User: What surface does this minibinder cover? The target is a sugar ABC transporter permease from Mycetohabitans endofungorum, possibly just one domain.

Target: MLFHVSVALRDLVATRRALHAAFGAALGLNTVSIHNRNARAALQLQLAPHCVGDAMVVIMRSVPQAQFGMVCPSTRDRAH

Starting binder: MSVEEEIELIRKKAEKSKEYEAYLIIAKALMRLYRENGGKSPEIERKFEEAIRYLRRKIEEQKAQ

Predicted complex (target, then binder):
């Protein structure tokens, strides 16, 4: 299962740390884009469907400024 | 942050972003975690139910547009 989260660039390290602490190797985490003008980073998370809600709670608690996006259904459409 | 404050944060962020489906997932997960940690307050349960009902309504409104 894939979903996107937008965080302030200053929060990127904290976001990655919180997610790895909570999920470790079960988490697929990629920085998809960095928007320097807005000082934001878009992250893509890959998790088992039953973990998605828990991951979102971890992010909300650790990075209150995070903005959640829609779940992205396919990585094949995003080749490269 | 208290559970009540977390519920309000969900509602506020959902309204701002209009990403109601994402915040419905968060609200349900938070309610489950509250219950799993021994939470039993009827008032907190009511606040969860109200938030979930609000989010479901907003999702249906988006589908109708």
């Amino acid at each position: 299962m894939l979903f996107h989260v937008s965080v302030a660039l200053r929060d990127l390290v904290a976001t990655r740390r919180a997610l790895h602490a909570a999920f470790g190797a079960a988490l697929g985490l990629n920085t998809v884009s960095i928007h320097n003008r807005n000082a934001r980073a878009a992250l893509q998370l890959q998790l088992a469907p039953h973990c998605v809600g828990d991951a979102m709670v971890v992010i909300m608690r650790s990075v209150p400024q995070a903005q959640f996006g829609m779940v992205c259904p396919s990585t094949r459409d995003r080749a490269h | 942050m208290s559970v009540e404050e977390e519920i309000e944060l969900i509602r506020k962020k959902a309204e701002k972003s209009k990403e109601y489906e994402a915040y419905l997932i968060i609200a349900k997960a938070l309610m489950r975690l509250y219950r799993e940690n021994g939470g039993k307050s009827p008032e907190i349960e009511r606040k969860f139910e109200e938030a979930i009902r609000y989010l479901r309504r907003k999702i249906e409104e988006q589908k109708a547009q």

Reply: It covers a target helix bearing V52, G53, D54, M56, V57, M60 and R61, a loop from P64 to A66, and a strand from Q67 to V71. The patch is largely hydrophobic, with charges at D54 and R61. All structures and binding changes here come from computation, with nothing measured.

User: What happens with the binder swaps E6R and R32K?

Reply: They bring a large predicted loss, and the binder has no reliable placement. Originally, E6 forms a salt bridge with target R61, and R32 with target D54. Reversing the first charge probably creates repulsion, though lysine's part is untested alone.

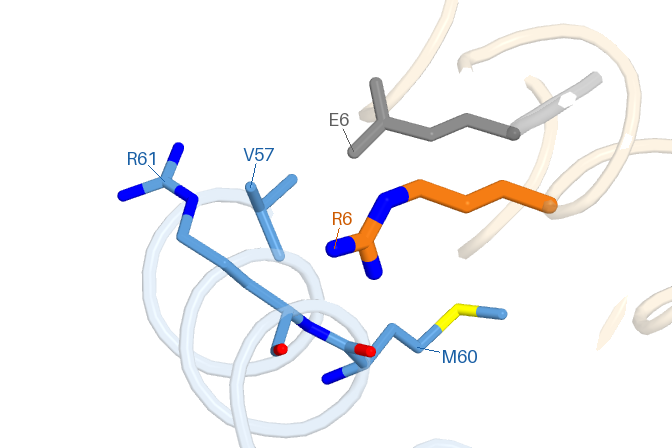
E6R near target M60 and R61, with the old side chain gray, the new orange and target residues blue, as in all close-ups. In every panel, a dashed line is a polar contact in that particular model; only those that persist from model to model count as bonds in the text.

User: And L9M with I25F?

Reply: Predicted binding is about level. Methionine keeps leucine's contact with target M60, while phenylalanine reaches beyond target M56 to M1, V52 and V71. Binder E6 and I10 lose some packing, perhaps offsetting that. The start remains the working design.

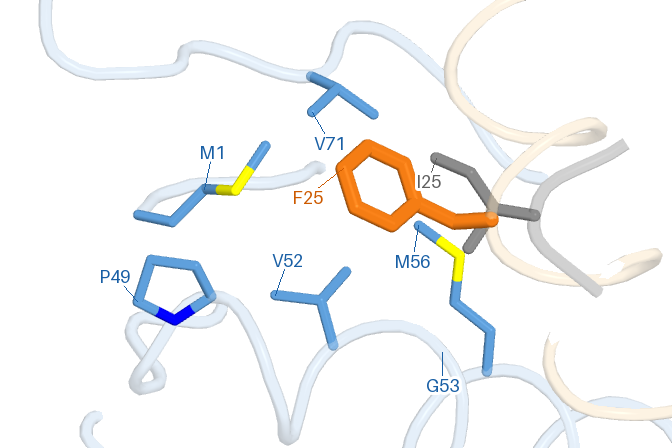
I25F beside target V52, M56 and V71.

User: Next, E19R with L30I?

Reply: This pair is predicted to bind more tightly and becomes the working design. In the binder's loop, E19 rests against target G69, whereas arginine only skims F68 through M70. Either residue at 30 meets target V57. Several other contacts disappear, so the contacts don't explain the gain.

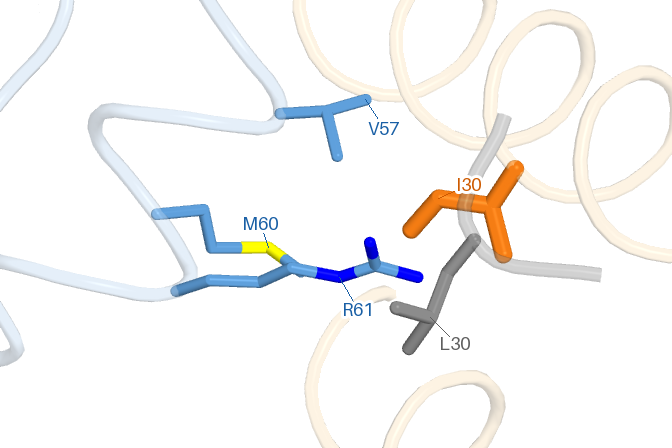
L30I near target V57, M60 and R61.

User: What about I30L and K63A?

Reply: There is no real predicted change, and neither is kept. Position 30 still meets target V57, and 63, on the binder's third helix, makes no lasting contact either way. Leucine's return costs little, hinting that R19 matters more in the previous round.

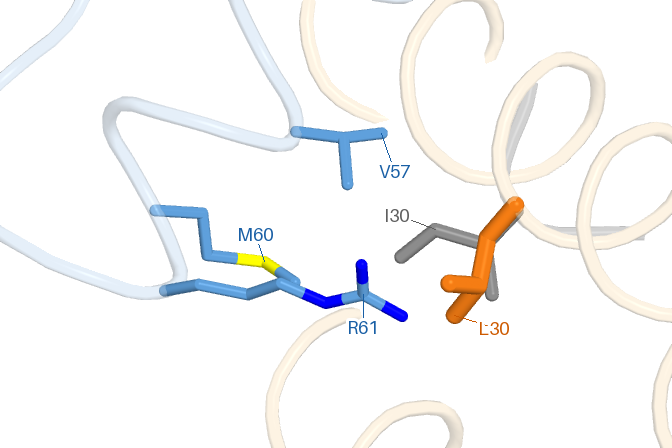
I30L near target V57 and M60.

User: How do A29G and I30F fare?

Reply: The predicted loss is large. Binder A29 lies against target G53; glycine gives that up and only grazes V57. Phenylalanine spreads from target V57 to M60 and R61, but more contact need not mean better fit. Glycine may also destabilize the binder's second helix.

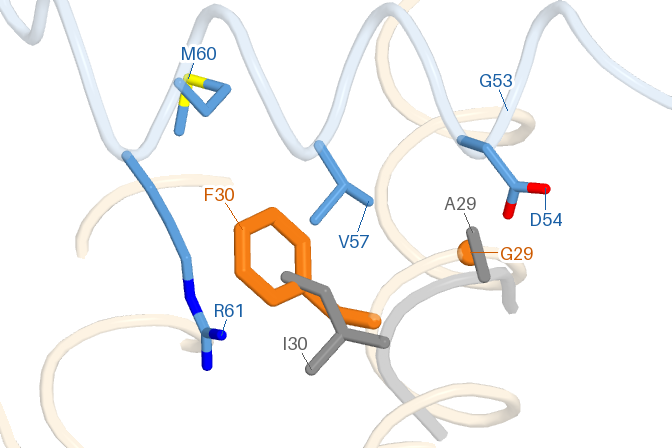
I30F and A29G facing target G53, V57, M60 and R61.

User: And I25N with I30D?

Reply: Binding is predicted to be much weaker, with the placement uncertain. The two isoleucines cover target M56, V71 and V57. Polar replacements would shed water without finding good partners on those greasy side chains, a plausible cost.

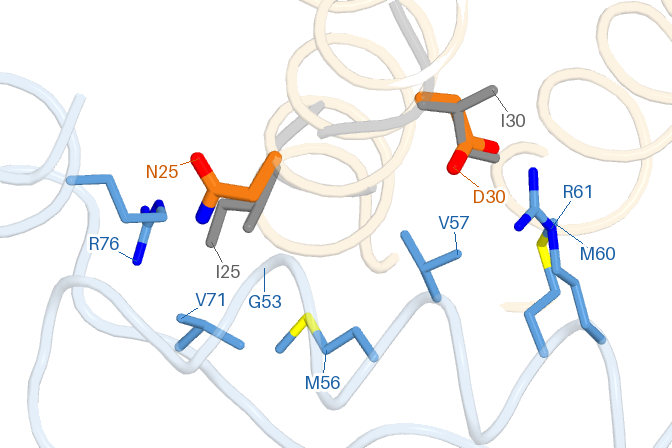
I30D and I25N, overlaid on the earlier pose, near target M56, V57 and V71.

User: What do E21L and A29N do?

Reply: Predicted binding holds steady, so the working design stands. Binder 21 trades contact with target P73 for a glancing one with V71. Asparagine sits against target G53 as alanine does, suggesting that 29 tolerates a modest polar group.

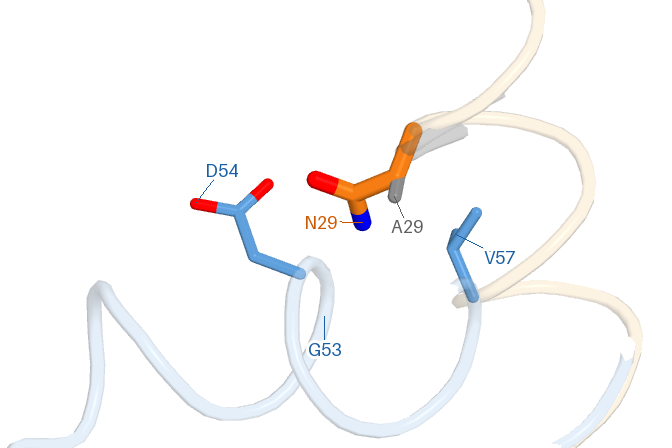
A29N beside target G53, D54 and V57.

User: Then R19Y with I25V?

Reply: A large predicted loss follows, and the binder sits differently. Position 19 leaves the target strand for P73, while 25 moves from target M56 and V71 to M1 and V52. Either swap could drive the shift.

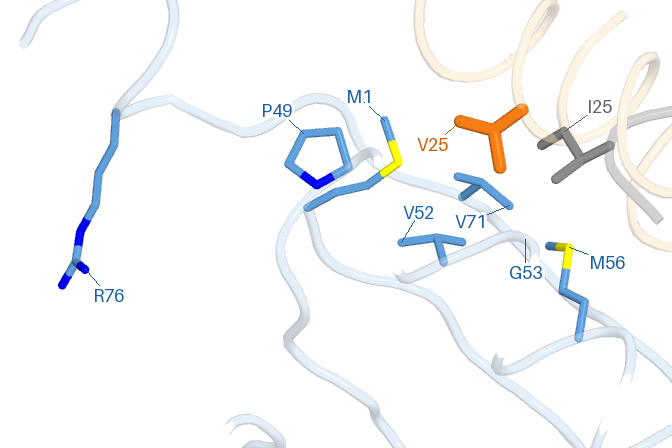
I25V with target M1, V52, M56 and V71.

User: What about K13I and I26M?

Reply: They are predicted to bind far more weakly, and no dependable complex emerges. Binder K13 hydrogen-bonds to the backbone of target P64, which isoleucine's side chain cannot do. Methionine might also fit differently where I26 meets target M56, M60 and F68.

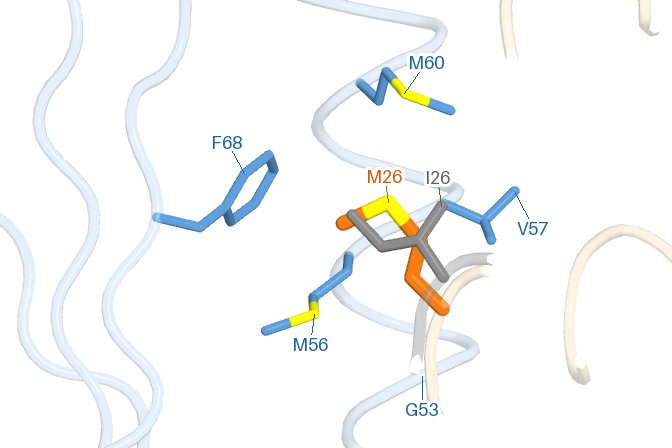
I26M among target M56, M60 and F68.

User: And R19A with I25E?

Reply: Predicted binding falls sharply, leaving the pose unresolved. Alanine removes R19's light touch on the target strand, and glutamate puts charge where I25 covers target M56 and V71. Burying that charge seems the likelier problem.

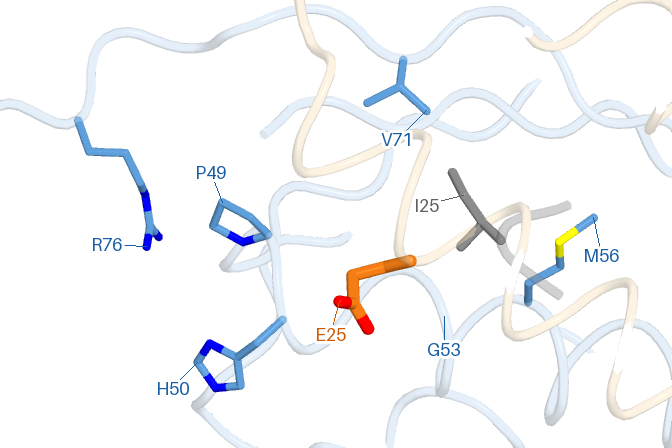
I25E near target M56 and V71.

User: How about K13Q with I26A?

Reply: That is a predicted gain, and both join the working design. Glutamine preserves the hydrogen bond to the backbone of target P64. Alanine keeps target M56 but lets go of M60 and F68, while binder M1 and L9 reach target P64, and L9 regains M60. A smaller residue may let the helices settle differently, though neither swap is isolated.

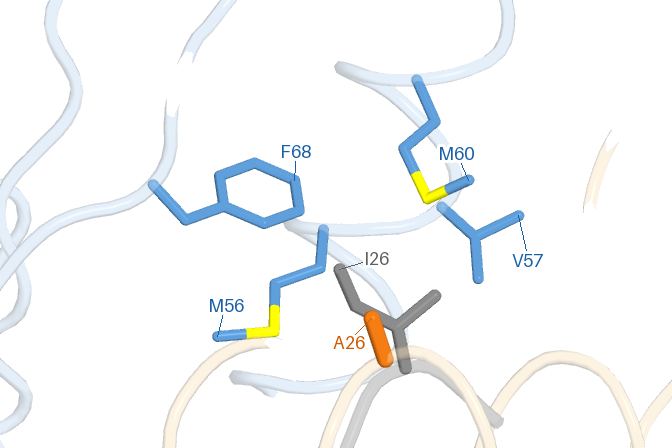
I26A facing target M56, M60 and F68.

User: Next, Q13S and R19W?

Reply: The prediction is much weaker binding, without a trustworthy placement. Serine may be too short for Q13's bond to target P64, and tryptophan may crowd the spot where R19 now lies against target G69.

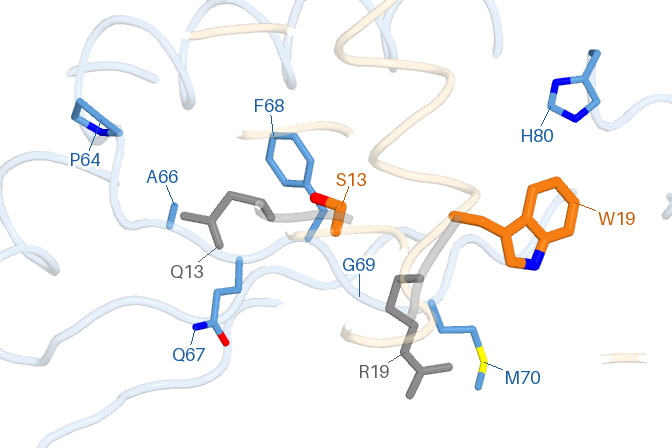
R19W and Q13S, overlaid on the earlier pose, near target P64 and G69.

User: What of R19E with N37A?

Reply: These give a large predicted loss and an uncertain pose. R19 touches target G69, while N37 has no consistent target contact. The starting binder accommodates E19, so either its surroundings now matter or N37 helps indirectly; the contacts cannot say which.

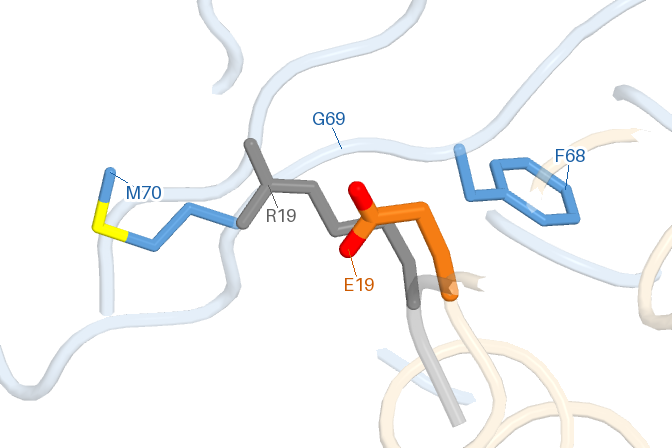
R19E beside target F68, G69 and M70.

User: And E6A with L9Y?

Reply: Predicted binding weakens greatly. Tyrosine keeps leucine's contact with target M60 and adds hydrogen bonds to the backbone of P64 and A66. Alanine, however, forfeits the salt bridge to target R61. With the first round, this suggests that E6's negative charge matters.

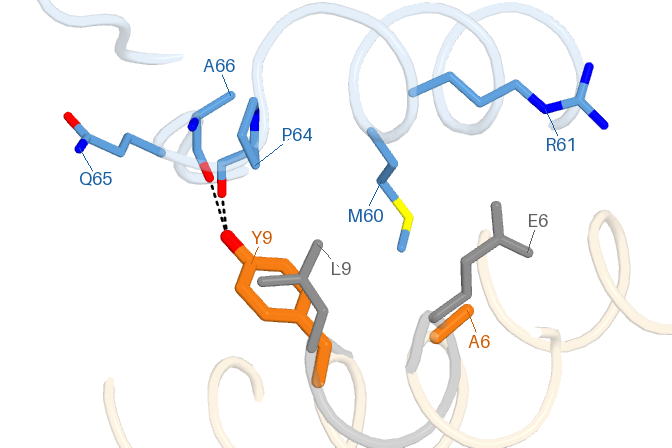
L9Y and E6A near target M60, R61, P64 and A66.

User: What happens with K16R and L33I?

Reply: The binder is predicted to bind more tightly, and the working design takes both. Position 16 still just brushes target Q67, and 33 still meets target V57. Elsewhere, binder E6 gains contact with target M60, and Q13 bonds to the backbone of target A66. Subtle repositioning may be responsible.

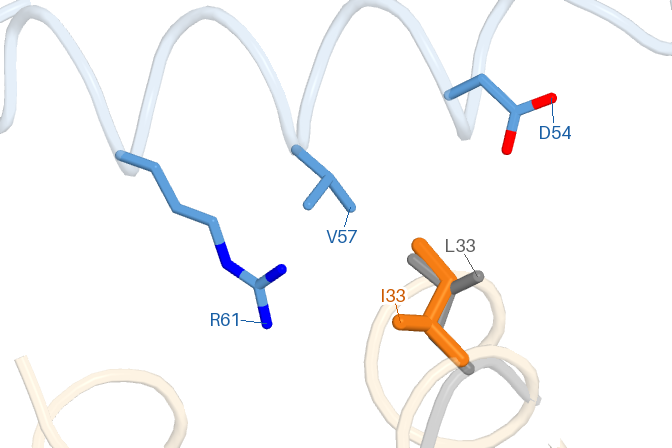
L33I beside target D54, V57 and R61.

User: Then L9M with I33M?

Reply: That gives a plain predicted loss. Position 9 keeps target M60 but loses P64, while 33 adds target D54 to V57. The contacts gained last round vanish. L9M is tolerated earlier alongside I25F, so its effect may depend on context, or I33M may be the cause.

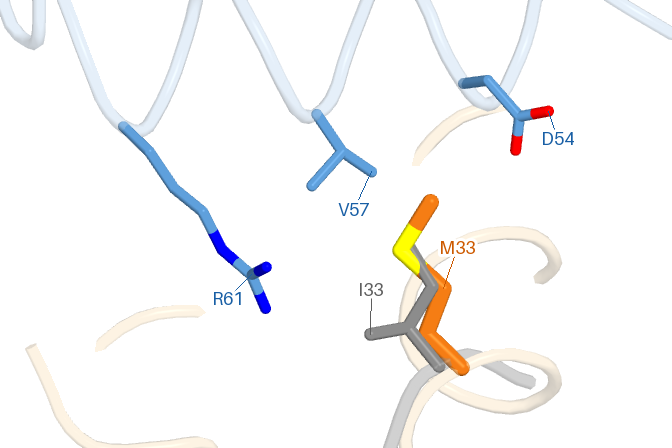
I33M near target D54 and V57.

User: How do A26V and R32M do?

Reply: They are predicted to bind much more weakly. Position 26 shifts from target M56 and F68 to M56 and V57, and methionine abandons the salt bridge to target D54. Since earlier designs accommodate isoleucine at 26, the missing bridge is the stronger suspect.

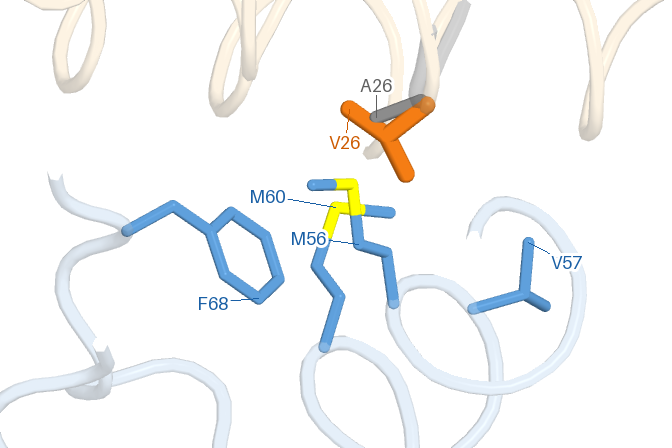
A26V among target M56, V57 and F68.

User: And I10L with I33E?

Reply: The predicted loss is large. Leucine loosens I10's contact with target M60. Glutamate gains a salt bridge to target R61 but leaves V57, so the new charge pair apparently cannot repay the lost hydrophobic packing.

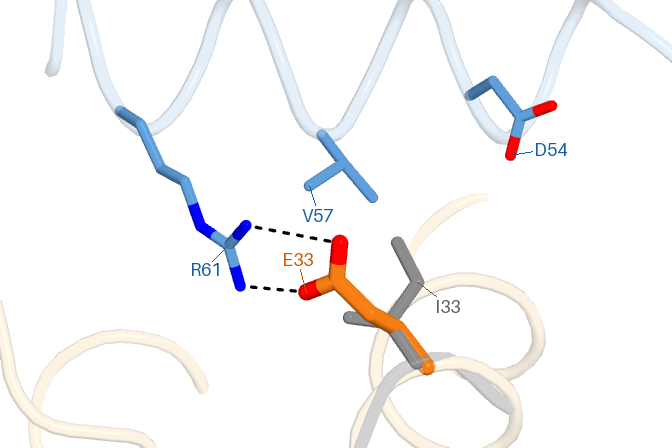
I33E near target V57 and R61.

User: What about Y23E and A29G?

Reply: Predicted binding drops steeply, with no convincing pose. Binder Y23 both leans on target F68 and hydrogen-bonds to its backbone, a double role glutamate is unlikely to fill. Glycine again removes the methyl group facing target G53, so both swaps may contribute.

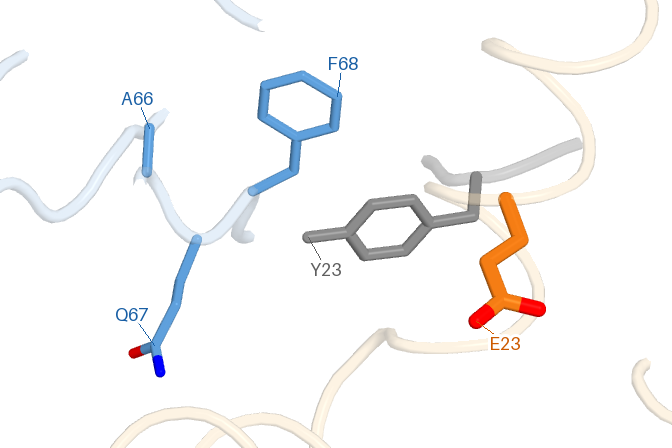
Y23E, overlaid on the earlier pose, near target Q67 and F68.

User: Which design comes out best, and what does this target want?

Reply: The best carries K13Q, K16R, E19R, I26A, L30I and L33I. It is predicted to bind far more tightly than the start, with a confidently modelled interface.

Final binder: MSVEEEIELIRKQAERSKRYEAYLIAAKAIMRIYRENGGKSPEIERKFEEAIRYLRRKIEEQKAQ

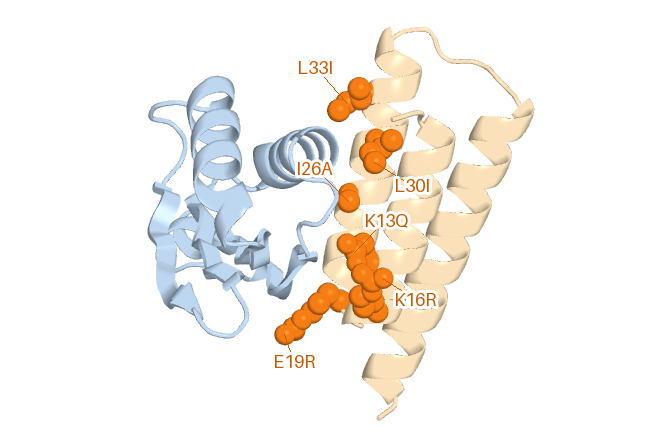
The final complex, with the target pale blue, the binder pale orange and side chains changed from the start as orange spheres.

The predictions favor a hydrophobic center: binder L9, I10 and I30 against target M60, I33 against V57, and I25 against M56 and V71. Small alanines suit binder 26, beside target M56 and F68, and 29, opposite target G53.

Around that center, they favor an acid at binder 6 for target R61 and arginine at 32 for target D54. Along the target's loop and strand, they favor a long hydrogen-bond donor at binder 13, arginine at 19 and tyrosine at 23.

They disfavor breaking either salt bridge, polar or charged residues at binder 25 and 30, an acid at 23 or 33, glycine at 29 and aromatics at 19. Because every round pairs two swaps, these preferences for individual positions remain inferences.